Client: The target is a K-box domain-containing protein from fabids.

Target sequence: MLDQLQLEKENTIRLSKELEDKTRKLRHLKGEELQDLDLDELQKLEKLVEASHGRVMETKEKKIMSEIMALAKKGDELVEANNQLKQRMVMLSARGDIGPAAIMELENLNNGGEEGVTSESATNVTTSSNSPLSLEDDCSDILSLKLGCAALTS

Starting binder: SLRRMYYAVLIFLRFAMEDPNLSKKEKKEIMINSLRLLIKIVEYGVDDDGDEELEDDFIDYLIEKIN

Modelled complex:
């Protein structure tokens, strides 16, 4: 009465062969043991690799576009915060709490301050700076970059 | 870039397959070597991002296509 044990042994052998066959197919996809394939099989593998490359590139393009969109949103938020601070300074000047010269100095920093900022690793300056007054104000250039990037990636 | 490298290898492969001066054995050897390089380029594209989800998705896609 060992017929059931013999069936289990035969199933184990069959599953081991299936595992070996799938392992060999995976090795081909890693570029290994290609000498066993004929030219038609190699052409099929090339098409699979091409499809995989397209998927990888598509996923990378979506990730990059998402990062660009997040930076553009942050830029918009900084512009809005700067505008609100300008309004508060004007209102404080109208109440006499600060002078018109301080308002003019803040406006000069906003209008002209961007050009000399960036030659170094600004990450340390950015982390210590809680002042959005020195923000980037070329949001249209960011949008042009996004549009160019999207057009190039297809 | 990896995209340029991929297409350069692919173009070379396509010209080689149509070259009447190459034997069938030589075409097979070129195909094998070109495929190894193409596969490495795809793998670098996955690893260079450091995105494990991208790696898993790529592996799952290949497994699906084998079956």
């Amino acid at each position: 009465m060992l017929d059931q044990l013999q069936l289990e042994k035969e199933n184990t052998i069959r599953l081991s062969k299936e595992l070996e066959d799938k392992t060999r197919k995976l090795r081909h996809l890693k570029g290994e043991e290609l000498q066993d394939l004929d030219l038609d099989e190699l052409q099929k593998l090339e098409k699979l690799v091409e499809a995989s490359h397209g998927r990888v590139m598509e996923t990378k393009e979506k990730k990059i576009m998402s990062e660009i969109m997040a930076l553009a949103k942050k830029g918009d938020e900084l512009v809005e915060a700067n505008n609100q601070l300008k309004q508060r300074m004007v209102m404080l000047s109208a109440r006499g709490d600060i002078g018109p010269a301080a308002i003019m100095e803040l406006e000069n920093l906003n209008n002209g301050g961007e050009e000399g900022v960036t030659s170094e690793s600004a990450t340390n300056v950015t982390t210590s700076s809680n002042s959005p007054l020195s923000l980037e104000d070329d949001c249209s250039d960011i949008l042009s970059l996004k549009l160019g990037c999207a057009a190039l990636t297809s | 870039s990896l995209r340029r490298m991929y297409y350069a290898v692919l173009i070379f492969l396509r010209f080689a397959m149509e070259d009447p001066n190459l034997s069938k054995k030589e075409k097979k050897e070129i195909m094998i070597n070109s495929l190894r390089l193409l596969i490495k380029i795809v793998e670098y594209g996955v690893d260079d991002d450091g995105d494990e989800e991208l790696e898993d998705d790529f592996i799952d896609y290949l497994i699906e296509k084998i079956n």

Consultant: Nothing here is measured; the structures and all changes in binding are a model's predictions.

Client: The first step is D57E. In the binder's third helix, D57 forms a salt bridge with target R55. What does a longer acid do?

Consultant: It ranks worse, so the starting design remains the reference, meaning the best design so far, on which each swap is made. The variant has no reliably predicted binding position. Since the charge is unchanged, the extra length is the likely problem.

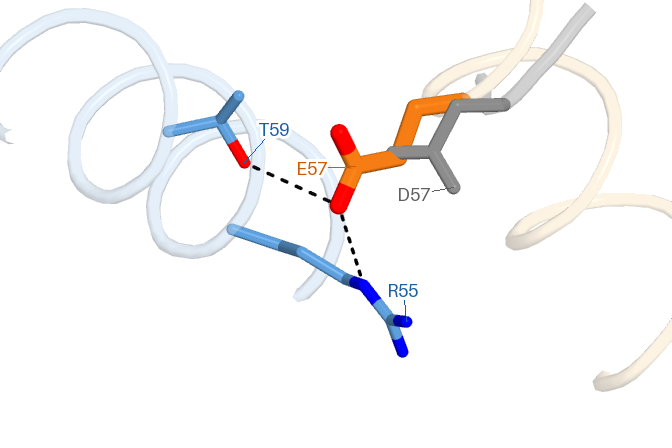
D57E near target R55 and T59, with the old side chain gray, the new one orange and target residues blue. The close-ups each come from a single predicted structure, whose polar contacts are dashed; the text follows the consensus of the predictions, so the two can differ.

Client: What about L2S? In the first helix, binder L2 only grazes target K60.

Consultant: Computed binding holds about level, and the swap is not kept. Serine just brushes target H53 and M57, so this position probably contributes little with either residue.

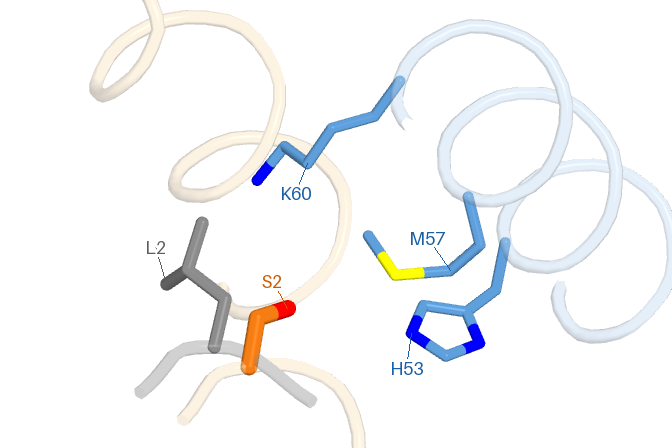
L2S, shown with target H53, M57 and K60.

Client: In the second helix, binder L35 rests against target L42, L45 and E46. How does L35M fare?

Consultant: It ranks about the same, so leucine stays. Methionine keeps target L45 and E46 and trades L42 for V49, while a few contacts shift elsewhere. One hydrophobic side chain seems able to replace the other on this largely nonpolar patch.

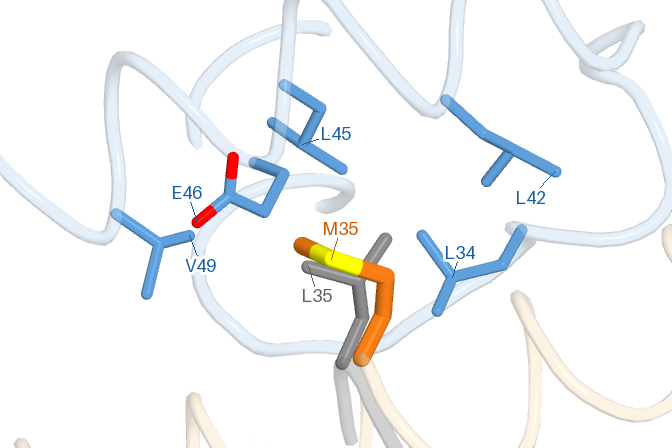
L35M among target L34, L42, L45, E46 and V49.

Client: The next step is Y6F, in the first helix, where the tyrosine lies against target H53.

Consultant: This design is superior by the score and becomes the reference. Phenylalanine retains target H53 and also reaches V49 and E50. Without a hydroxyl that needs water or a hydrogen-bond partner, the ring may settle more fully onto the target helix.

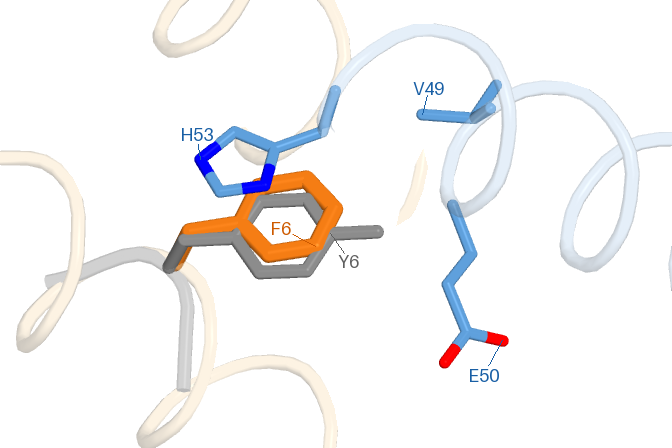
Y6F beside target V49, E50 and H53, with the old binder laid onto the new pose.

Client: And L54Y? In the third helix, binder L54 contacts target T59 and K60.

Consultant: Computed binding goes down, and leucine is retained. Tyrosine keeps both contacts and adds target K63. Binder D49 also meets target K60, but binder I39 loses target L29. The bulky ring may shift the binder at the expense of hydrophobic packing elsewhere, so added contacts need not mean a better fit.

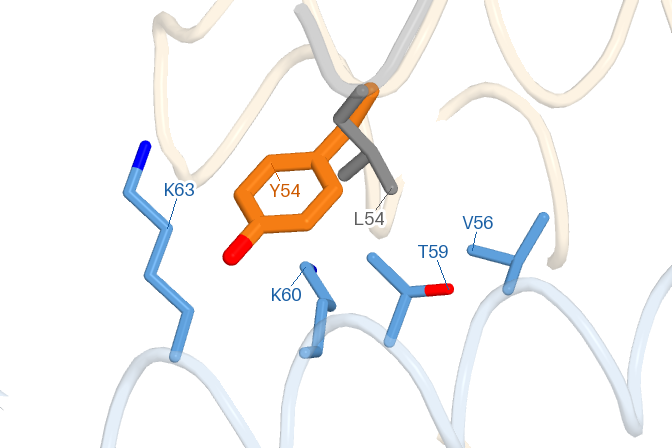
L54Y with target V56, T59, K60 and K63.

Client: Binder V42, in the second helix, leans on target H53. What happens with V42S?

Consultant: The variant is inferior by the score and is dropped. Serine makes a hydrogen bond to target H53, while binder I39 again loses target L29. That bond apparently fails to repay the loss of valine's nonpolar surface.

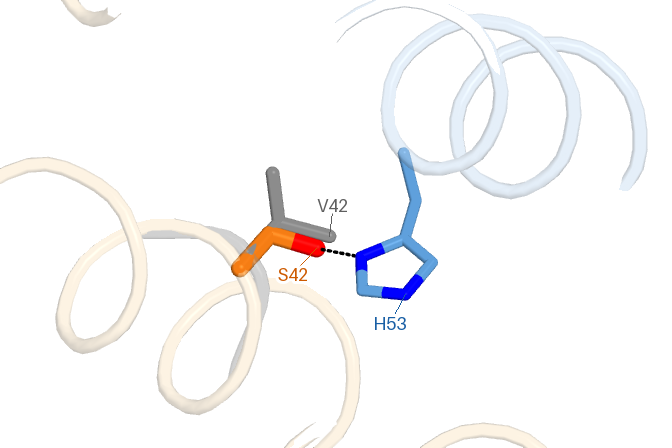
V42S next to target H53, with the old binder overlaid on the new pose.

Client: In the first helix, binder R3 touches target M57 and pairs its charge with target E61. How does R3M compare?

Consultant: The ranking is essentially unchanged, and so arginine stays. Methionine still touches target M57 but cannot form the salt bridge. That pairing probably adds little, as is common for charges that water can reach.

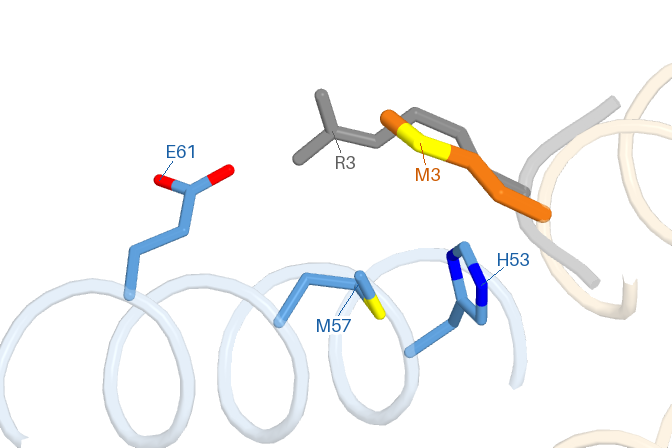
R3M, shown with target H53, M57 and E61.

Client: Then comes D57R. In the reference, binder D57 has its salt bridge to target R55 and a hydrogen bond to target T59.

Consultant: It ranks far worse and is discarded. No dependable pose emerges, so the new contacts are unknown. A long, positive side chain beside target R55 would plausibly bring both crowding and repulsion.

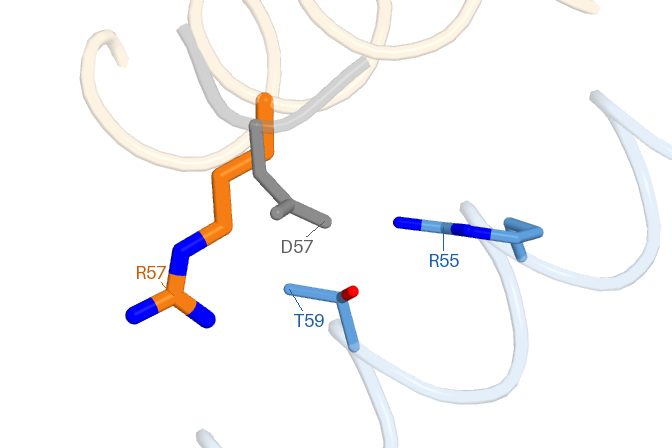
D57R near target R55 and T59.

Client: At the end of the third helix, binder I66 sits against target K25 and L29. What does I66Y do?

Consultant: Computed binding goes down, leaving the reference in place. Tyrosine keeps those neighbors and adds target L48, and binder D49 gains target K60. However, binder R3, F6 and I39 lose target E61, V49 and L29, respectively. As with L54Y, making room for a ring may disturb the fit elsewhere.

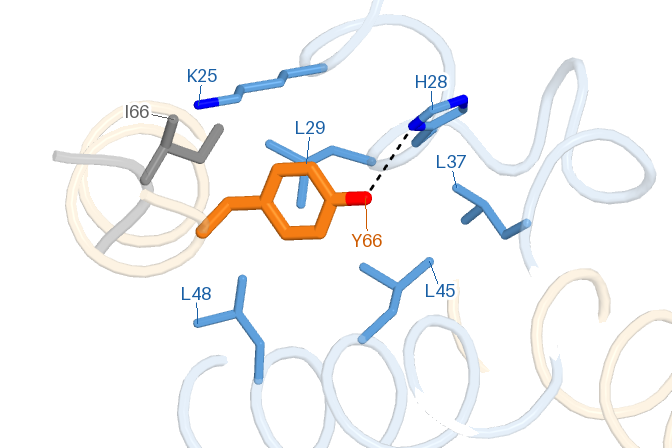
I66Y with target residues including K25, L29 and L48, the old binder laid onto the new pose.

Client: Binder F6 lies across target V49, E50 and H53. What about F6H?

Consultant: By the score it is inferior, so phenylalanine stays. Histidine touches only target H53, just as tyrosine does. Both of these more polar rings miss target V49 and E50, which suggests that the site prefers a wholly nonpolar one.

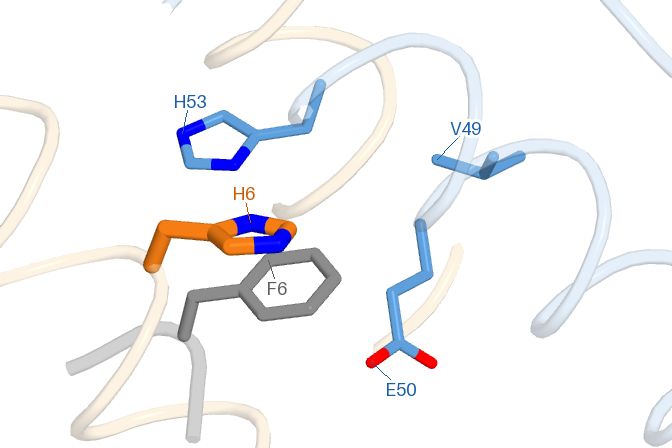
F6H beside target V49, E50 and H53.

Client: The next step is V42I, again replacing the valine that contacts target H53.

Consultant: Computed binding goes up, and the reference is now Y6F+V42I. Isoleucine still rests on target H53, and binder L54 gains a contact with target V56. Taken with the serine result, this suggests that nonpolar bulk matters here and that an extra carbon fills the space better.

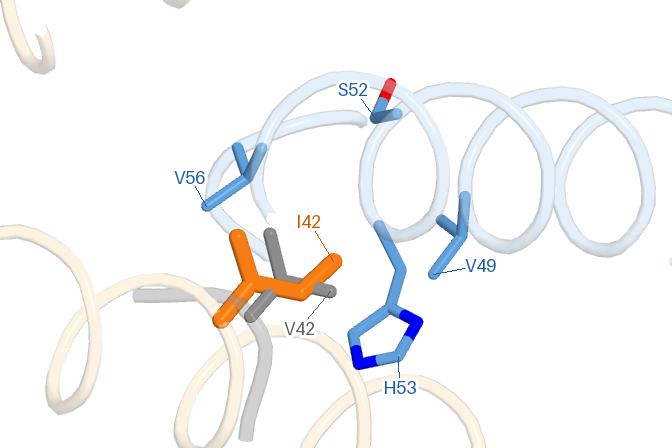
V42I among target V49, S52, H53 and V56.

Client: How about D57T? The binder's aspartate forms a salt bridge with target R55, and both touches and hydrogen-bonds to target T59.

Consultant: It comes out about even with the reference and is not carried forward. Threonine lies against both target residues and keeps the hydrogen bond, though the salt bridge is gone and some other contacts shift. With glutamate and arginine both ranking worse, a short polar side chain seems more important here than negative charge.

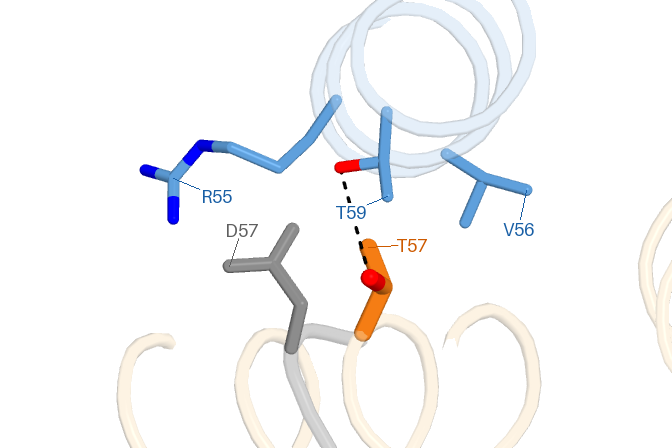
D57T with target R55, V56 and T59.

Client: What does L35K do to the design, given that the leucine contacts target L42, L45 and E46?

Consultant: Computed binding goes down sharply, and leucine remains. The model cannot place this variant with confidence. Methionine is tolerated here, so a flexible chain is unlikely to be the trouble. More probably, it is the cost of burying a charge against the target's leucines, even with target E46 nearby.

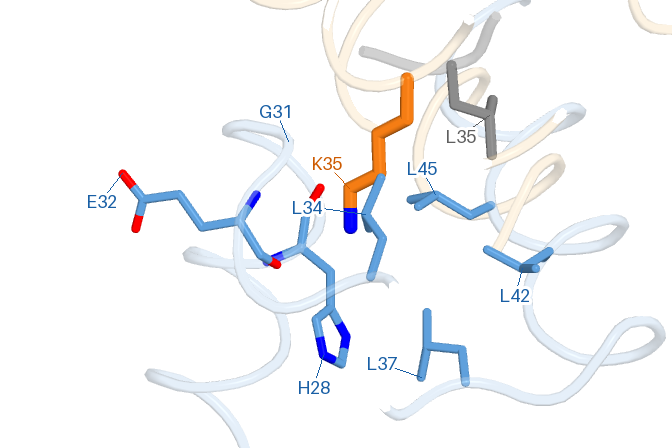
L35K laid onto the earlier design's pose, with target residues including L34, L37, L42 and L45.

Client: In the third helix, binder Y61 covers target A51, S52 and R55. How does Y61K rank?

Consultant: Worse, so the reference stands. Lysine finds no stable contact with the target. Binder D51 also loses its contact and salt bridge with target K63, and binder L54 loses target V56. The ring likely supplies a broad surface that lysine cannot, and target R55 may repel the new charge.

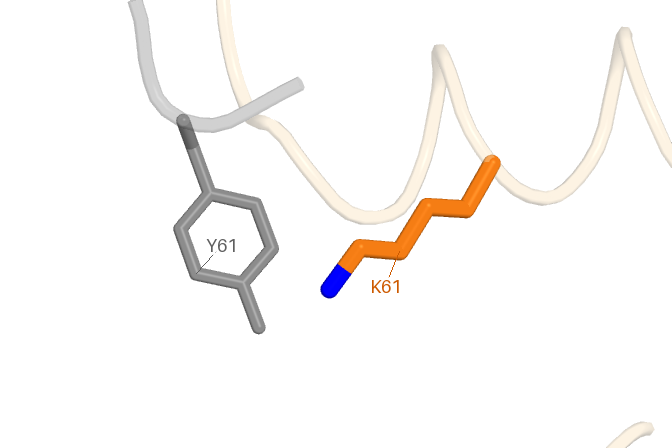
Y61K, with the old binder laid onto the new pose and no target residue close enough to draw.

Client: Binder F58, in the same helix, touches target V56. What comes of F58Y?

Consultant: It ranks better and joins the reference. Tyrosine touches the same target V56, so the local contacts do not explain the gain. Elsewhere, binder R14 now lies against target E46, binder R36 hydrogen-bonds to target Q35, and binder E43 forms a salt bridge with target K30. A small adjustment of the whole pose may be responsible.

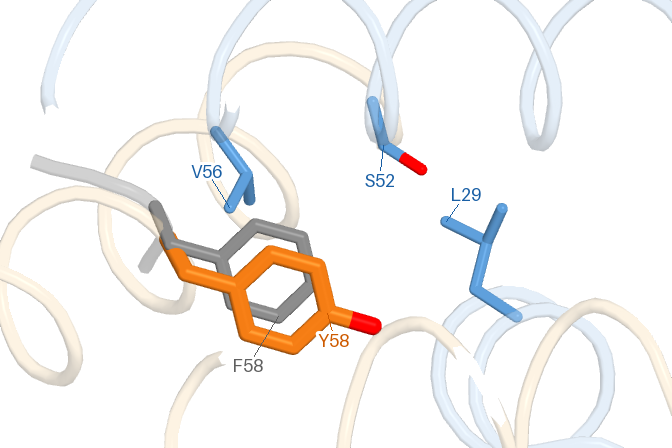
F58Y near target L29, S52 and V56.

Client: And Y61F, at the tyrosine that contacts target A51, S52 and R55?

Consultant: Computed binding hardly moves, and tyrosine is kept. Phenylalanine has the same partners, suggesting that the ring matters more than the hydroxyl. Binder L38 and L54 gain target V49 and V56, respectively. The new packing by binder R14 and hydrogen bond from binder R36 disappear, so neither looks essential.

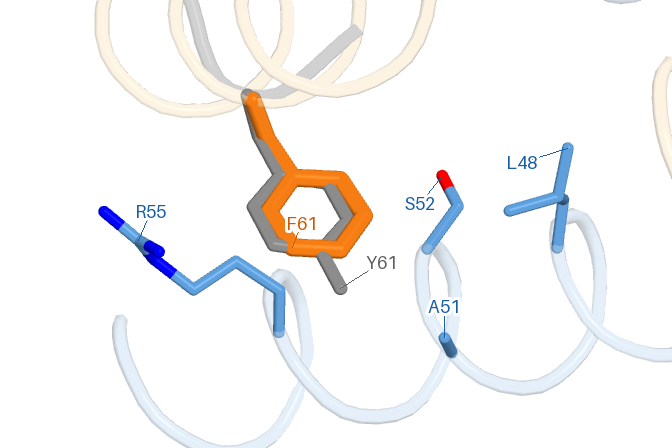
Y61F with target L48, A51, S52 and R55.

Client: Which design is best overall?

Consultant: Y6F+V42I+F58Y, which ranks far better than the start and has a confidently predicted interface.

Its sequence: SLRRMFYAVLIFLRFAMEDPNLSKKEKKEIMINSLRLLIKIIEYGVDDDGDEELEDDYIDYLIEKIN

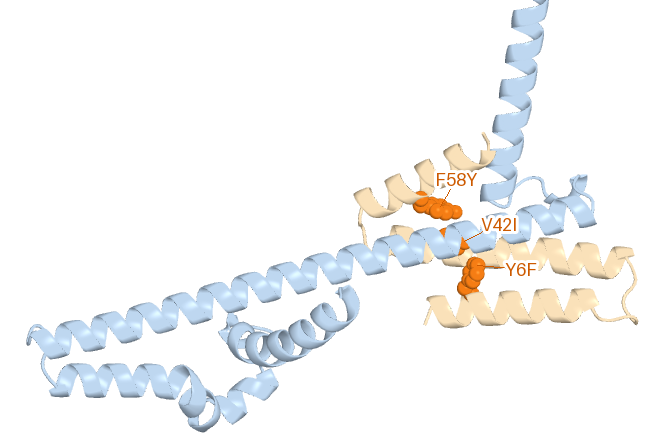
The whole final complex, with the target pale blue, the binder pale orange and the Y6F+V42I+F58Y side chains as orange spheres.

Client: So what does this target want from a binder?

Consultant: The predictions favor well-fitted nonpolar side chains along the target helix from L42 to V56. On the binder, that means phenylalanine at 6 and isoleucine at 42 around target H53, leucine or methionine at 35 against target L45, and an aromatic ring at 61 over target A51, S52 and R55. Binder position 58 prefers tyrosine to phenylalanine, for unclear reasons, and 57 suits a short polar residue, aspartate or threonine, facing target R55 and T59.

In the model, binder M31, I32, I39 and L62 extend the hydrophobic packing, and binder R14 pairs with target E46 and E50, though no swap tests them. The salt bridges from binder R3 and D57 each appear dispensable.

The predictions argue against lysine at binder positions 35 and 61, long charged residues at 57, more polar rings at 6, serine at 42, and tyrosine at 54 or 66, where extra local contact comes with lost packing elsewhere.